A nanobody against the Fe-S cluster assembly protein HesB

The starting design was a 126-residue nanobody (VHH) that the modeling could not seat reliably on its target, HesB from Paenibacillaceae (possibly a single domain of it). All structures were computed rather than measured, so every effect on binding is a prediction.

Target: MDFKMISKNAQYAAEDVLKSHIETAYRAAVGDDACEVSIASAIFDKDGVSFKAIALIFDQGGTIDFTGLIDFDLNVMLLLPEG

Starting design: EVQLQASGGGLVQAGGSLRLSCAASGRTLSDYVGAWFRQAPGKEREFVTAILYNGGLPSYTDSVKGRFTISRDNAKNTVYLEMNSLKPEDTAVYYCATTDDPDGAWVIYASEMDYWGQGTQVTVSS

Structure prediction before any mutation:
């Protein structure tokens, strides 16, 4: 699906859904709910949405940049810089 | 159950280029990540780059950004590393790696690879 073909209101709704799924996956992966995720960039292709995201860490402060993919079934794969 | 074969290393002068290949058998890389690490003599193995199965937004360590490009050909079950503007500090054995299933939401940490190839030597002369 090409985001350029989606109306402005539908684009906002799609971005919110993506953010919510990415944030949920990140929180589960790191075991820390005290963070907020924002999407820095996203690219639609045949396999889903490739993204670059930033996690804002509340307790420690600072941010973590990471990338990943959310496929069209809304499965999220994260590539984190460190474990 | 996954076998990785890295190839394409060699001796090259500073400023030169090499292209490494990592062919997988037994299981496809299209489900997981393709990653490259390197180990220089007397040093610990370090992360170089990784790419998800869809080829989207790869990750690179800072010292290789702009010079190295990772790519994949899922039909050939192969991951490539194109190395340009090579420097003597790039001298190392280069290893390709992948992981089985990440925990939970398909999380892949660069430090948690399950399968490793044997490596290919890259030597950059000054």
């Amino acid at each position: 699906m090409d985001f350029k073909m989606i109306s402005k209101n539908a684009q906002y709704a799609a971005e919110d859904v993506l953010k919510s799924h990415i944030e949920t996956a990140y929180r589960a992966a790191v075991g820390d709910d005290a963070c907020e995720v924002s999407i820095a960039s996203a690219i639609f292709d045949k396999d889903g949405v490739s993204f670059k995201a930033i996690a804002l860490i509340f307790d420690q402060g600072g941010t973590i940049d990471f990338t990943g993919l959310i496929d069209f079934d809304l499965n999220v794969m994260l590539l984190l810089p460190e474990g | 159950e996954v076998q990785l074969q890295a190839s394409g290393g060699g001796l090259v002068q500073a400023g030169g280029s090499l292209r490494l290949s990592c062919a997988a058998s037994g299981r496809t890389l299209s489900d997981y990540v393709g990653a490259w690490f390197r180990q220089a003599p007397g040093k610990e193995r370090e992360f170089v780059t990784a790419i998800l199965y869809n080829g989207g937004l790869p990750s690179y360590t800072d010292s290789v950004k702009g010079r190295f490009t990772i790519s994949r050909d899922n039909a050939k079950n192969t991951v490539y590393l194109e190395m340009n503007s090579l420097k003597p500090e790039d001298t190392a054995v280069y290893y390709c790696a992948t992981t089985d299933d990440p925990d939970g939401a398909w999380v892949i940490y660069a430090s948690e690879m399950d399968y490793w190839g044997q490596g290919t030597q890259v030597t950059v002369s000054s």

Numbering is sequential along each chain and follows no antibody scheme. Mutations always refer to the binder.

1. The Y53I, L57I, A110N variant lost predicted affinity. It altered CDR2 and CDR3, but neither it nor the start had a dependable pose, so contacts could not explain the loss.

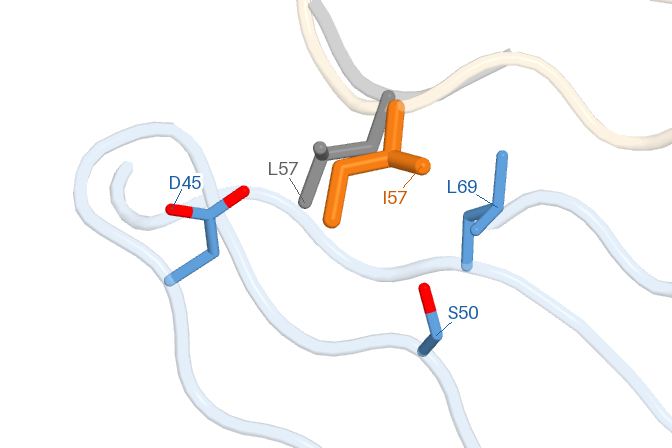
L57I near target D45, S50 and L69, with the old binder laid onto the new pose, the old side chain gray, the new orange and target residues blue. The close-ups each come from a single predicted structure, whose polar contacts are dashed; the text goes by what most predictions agree on, which may be fewer bonds.

2. For L52H in CDR2 with V107L and Y109W in CDR3, modeled binding deteriorated. A more polar residue in one loop and bulkier ones in the other left the placement uncertain.

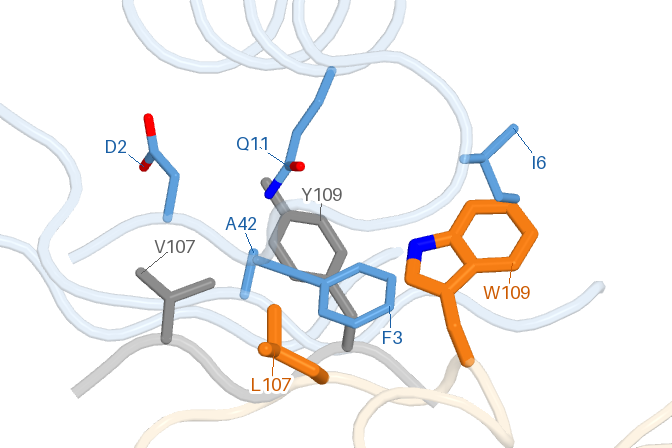
Y109W and V107L near target D2, F3, I6, Q11 and A42, with the old binder overlaid.

3. Carrying Y53F and A110R, the binder was expected to attach less firmly. CDR2 lost a hydroxyl and CDR3 gained a positive charge, with no settled interface emerging.

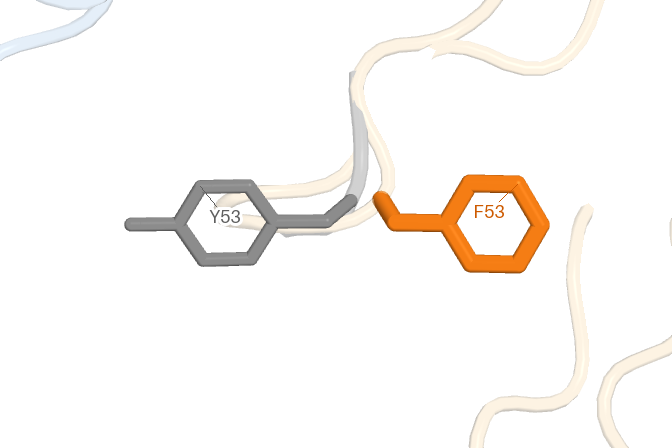
Y53F with the old binder overlaid and no target residue close enough to draw.

4. The computed effect of Y53W and G56S in CDR2 with I108V in CDR3 was unfavorable. The pose stayed unresolved, and no mutation could be singled out.

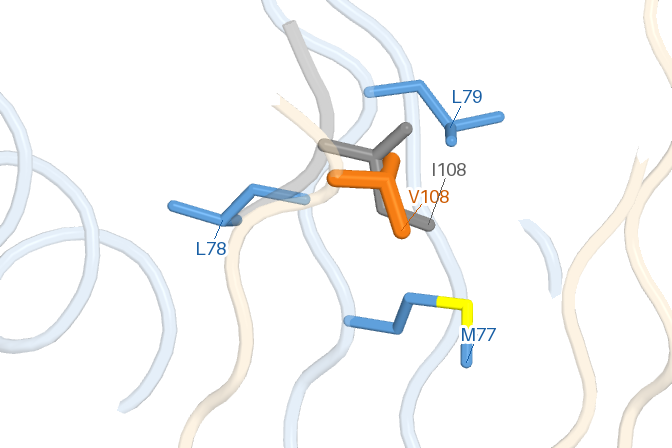
I108V beside target M77, L78 and L79.

5. With L52R and S111D in place, the binder underperformed the start in predicted binding. Adding a positive charge to CDR2 and a negative one to CDR3 yielded no trustworthy contacts.

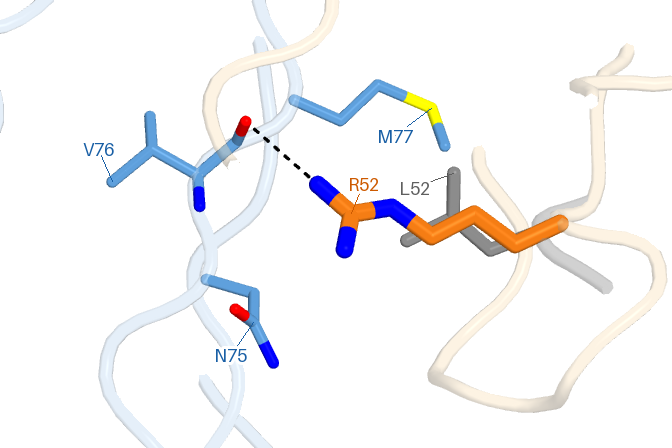
L52R near target N75, V76 and M77, with the old binder overlaid.

6. The Y53F, W106N, I108V variant lost modeled affinity. It stripped hydrophobic bulk from CDR3, but without a reliable pose the cause was unclear.

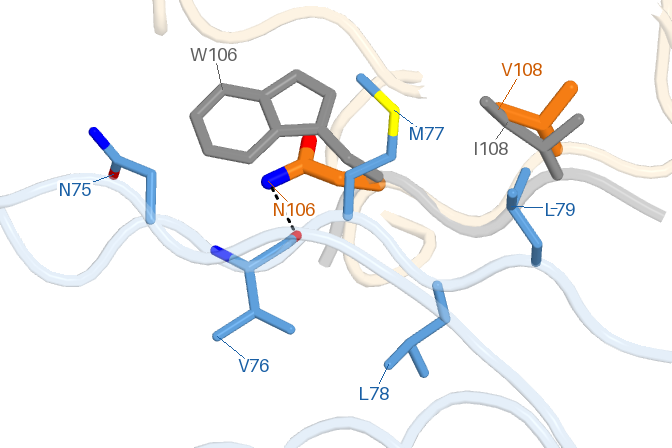
I108V and W106N beside target N75 through L79.

7. For L52I alone, predicted binding deteriorated. The mutation only moved a branch point in a CDR2 side chain, and the binder remained unplaced.

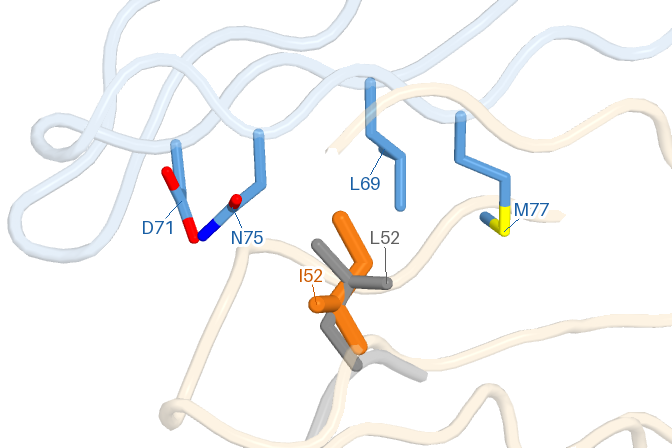
L52I near target L69, D71, N75 and M77, with the old binder overlaid.

8. Carrying Y109R, the binder was expected to attach more firmly. A well-defined pose appeared, with this CDR3 arginine lying against target L80 and E82 and hydrogen bonding to the backbone of P81. Arginine plausibly suited the spot by offering a long stem to the leucine and a positive tip near the glutamate. This became the best design so far.

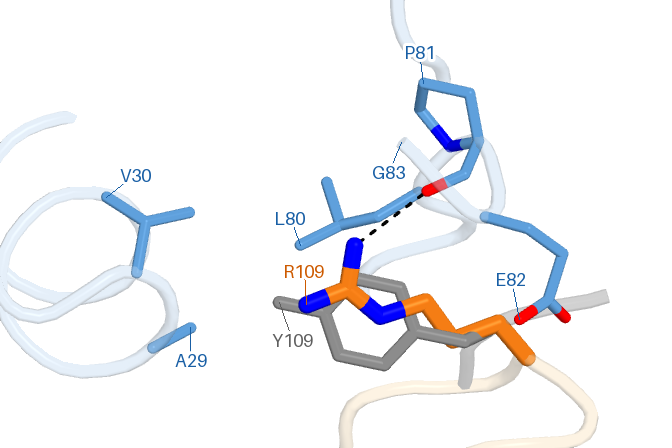
Y109R among target A29, V30, L80, P81, E82 and G83.

9. The computed effect of N54K, P102S and A110R was favorable. In CDR3, R110 kept alanine's backbone hydrogen bond to target E82 and added packing against it, while binder I108 gained a backbone bond with target L80. K54 in CDR2 only grazed target D71 and N75, and position 102 still made no lasting contact. Added positive charge may have suited this acidic target, although A110R had not helped in the different setting of variant 3. All three mutations were carried forward.

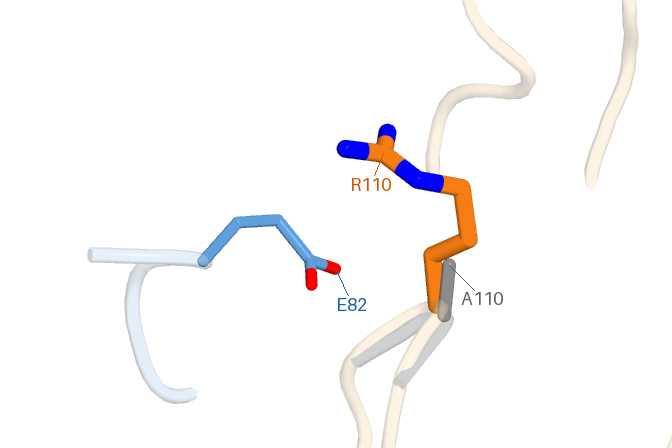
A110R beside target E82.

10. With G104T, A105V and V107N in CDR3, the binder fell behind the best design so far in predicted binding. T104 kept the backbone bond to target V76, and V105 packed on A25 and L78. However, N107 retained target L80 but lost A29, while binder A50 left target M77 and the I108 bond to L80 disappeared. A polar amide probably fitted poorly between nonpolar residues.

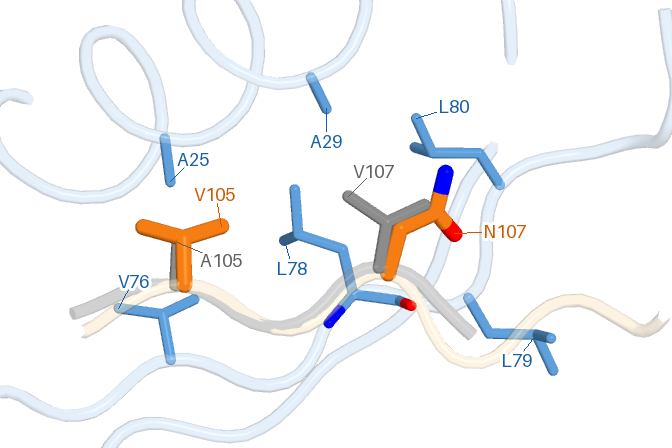
V107N and A105V with target A25, A29, V76 and L78 through L80.

11. The P58V, S59A, I108A variant lost predicted affinity. In CDR2, position 58 remained marginal and 59 shifted from target L69 to M77. A108 gave up isoleucine's packing on target M77 and L79 and its backbone bond to L80, and binder S111 lost its bonds to E82. The larger side chain may have helped hold CDR3 against the target strand.

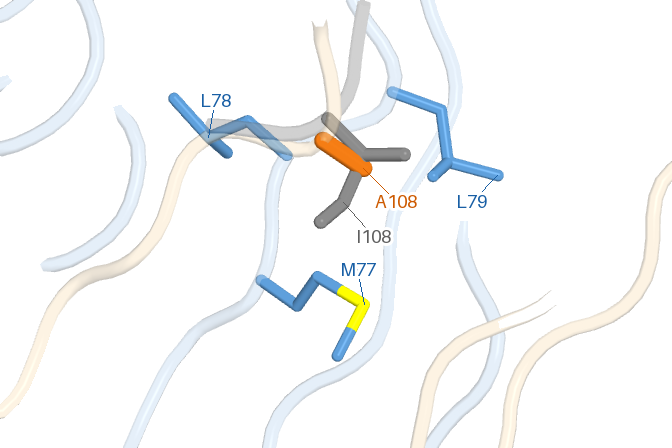
I108A beside target M77, L78 and L79.

12. For L57F, S59I and R109P, modeled binding deteriorated sharply. The defined pose vanished, and with it the packing of L57 on target D45, D47, G48 and L69, and of S59 on L69. Proline removed the arginine that had established the pose and restricted the backbone, making it a likely culprit, though the bulkier CDR2 residues could have contributed.

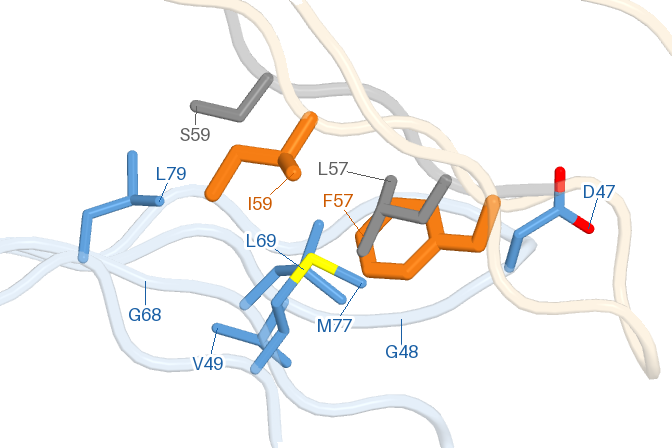
L57F and S59I with target D47, G48, V49, G68, L69, M77 and L79.

13. Carrying L57G, G104T and V107I, the binder was expected to attach far less firmly. T104 and I107 preserved their predecessors' contacts, but G57 only brushed the surface leucine had covered. Binder S59 also lost target L69, and I108 its backbone bond to L80. Removing the leucine probably undermined CDR2's support.

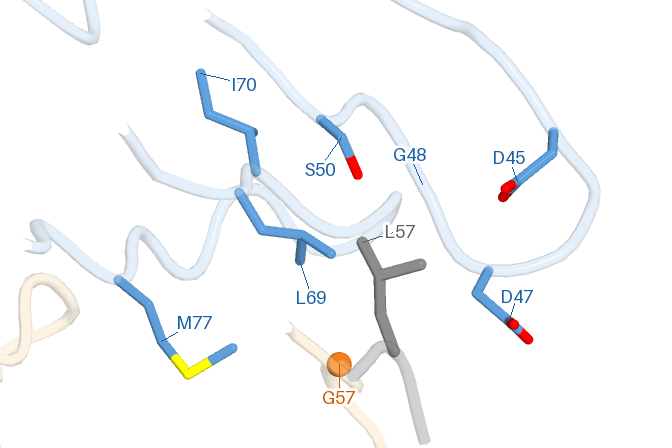
L57G with target D45, D47, G48, S50, L69, I70 and M77.

14. The computed effect of G104R and A105I in CDR3 was favorable. R104 kept glycine's backbone bond to target V76, packed on N75, and hydrogen bonded to N75 and the backbone of D73. I105 packed on target A25 and L78, where alanine had only skimmed A25 and V76. The pair apparently matched a polar patch and a neighboring hydrophobic one, though neither mutation was tested alone. Both were kept.

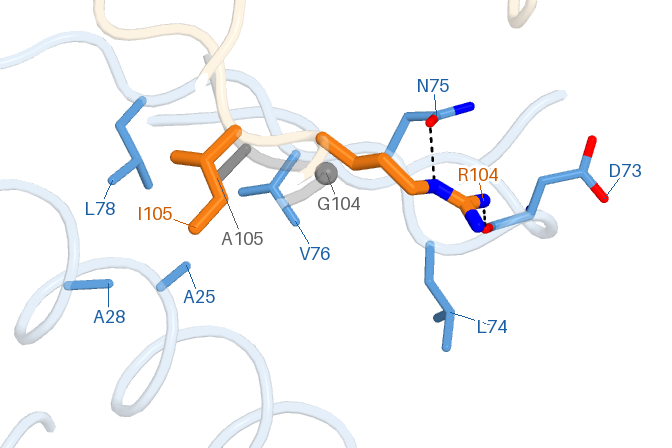
G104R and A105I with target A25, A28, D73 through V76, and L78.

15. With L52P and L57G in CDR2, the binder trailed the best design so far in predicted binding. P52 still packed on target L69 and M77, but G57 lost G48 and scarcely reached L69. A new backbone bond from binder G56 to target D47 did not compensate, again suggesting that position 57 needed its side chain.

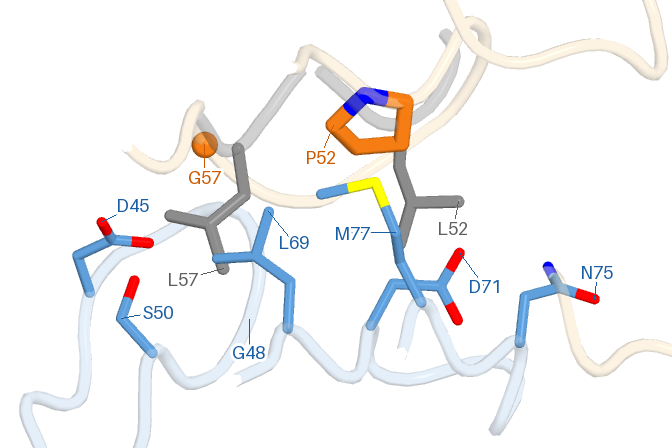
L57G and L52P with target D45, G48, S50, L69, D71, N75 and M77.

16. The S59L, I108F variant lost modeled affinity. L59 traded target L69 for G68 and M77, while F108 kept M77 but lost L79 and the backbone bond to L80. Binder A50, L52 and I105 also shed packing, although binder D62 gained a salt bridge with target K52. The larger side chains may have pushed the surfaces out of alignment.

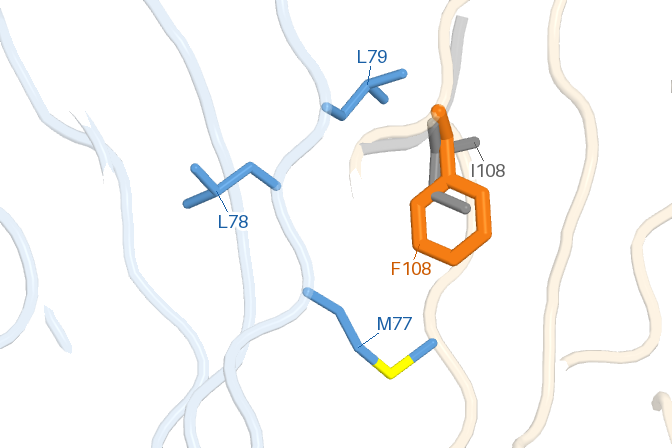
I108F beside target M77, L78 and L79.

17. For A50K, G55R and P58G in CDR2, predicted binding deteriorated greatly. Yet K50 added a hydrogen bond to target T67 and packing on G68 and L69, and R55 reached D71 and formed a salt bridge with D73. G58 remained peripheral. These gains did not explain the result; burying lysine beside target M77 or loosening the loop with glycine may have been costly.

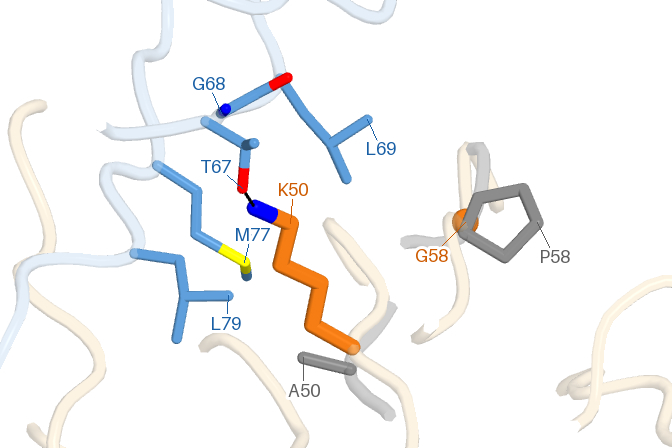
A50K and P58G with target T67, G68, L69, M77 and L79.

18. Carrying G55H and R110N, the binder was expected to attach about as firmly as the best design so far. Unlike glycine, H55 packed on target D47 and D71 and hydrogen bonded to D73, which also formed a salt bridge with binder K54. N110 kept the backbone bond to target E82 but lost its packing, and binder L52 left M77. Gains and losses may have canceled, and neither mutation was kept.

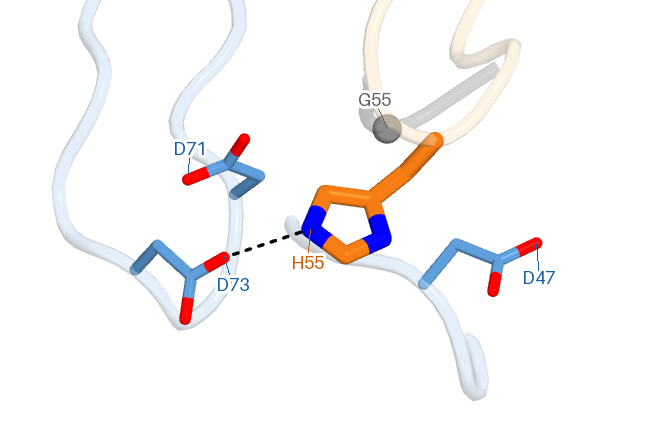
G55H with target D47, D71 and D73.

Variant 14 was the best overall, with a well-defined pose and far better predicted binding than the start. It carried N54K, P102S, G104R, A105I, Y109R and A110R.

Final design: EVQLQASGGGLVQAGGSLRLSCAASGRTLSDYVGAWFRQAPGKEREFVTAILYKGGLPSYTDSVKGRFTISRDNAKNTVYLEMNSLKPEDTAVYYCATTDDSDRIWVIRRSEMDYWGQGTQVTVSS

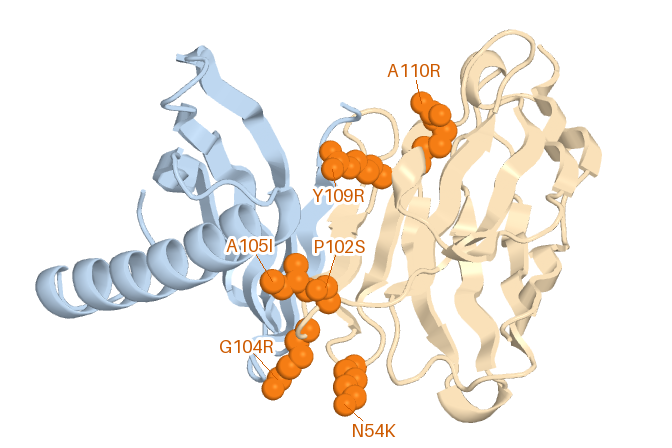
The final complex, with the target pale blue, the binder pale orange and side chains that differ from the start as orange spheres.

The predictions favor a CDR3 that runs along the target's strand, with binder R104, W106 and I108 pairing backbone to backbone with target V76, L78 and L80. Aliphatic side chains suit the middle of this stretch: I105 against target A25 and L78, V107 against L80, and I108 against M77 and L79. Arginine suits both polar ends, at 104 near target D73 and N75 and at 109 near P81 and E82, with Y109R the only gain traced to a single mutation. Binder R110 and S111 also hold E82, though arginine at 110 appears less critical. Alongside, binder A50, L52, L57 and S59 cover target L69 and M77, and framework F47 rests on L79.

The predictions argue against glycine at binder position 57, lysine at 50, asparagine at 107, proline at 109, and shrinking or enlarging I108, although each was tested only with other mutations. They favor preserving the strand pairing and its hydrophobic packing over adding polar contacts from CDR2.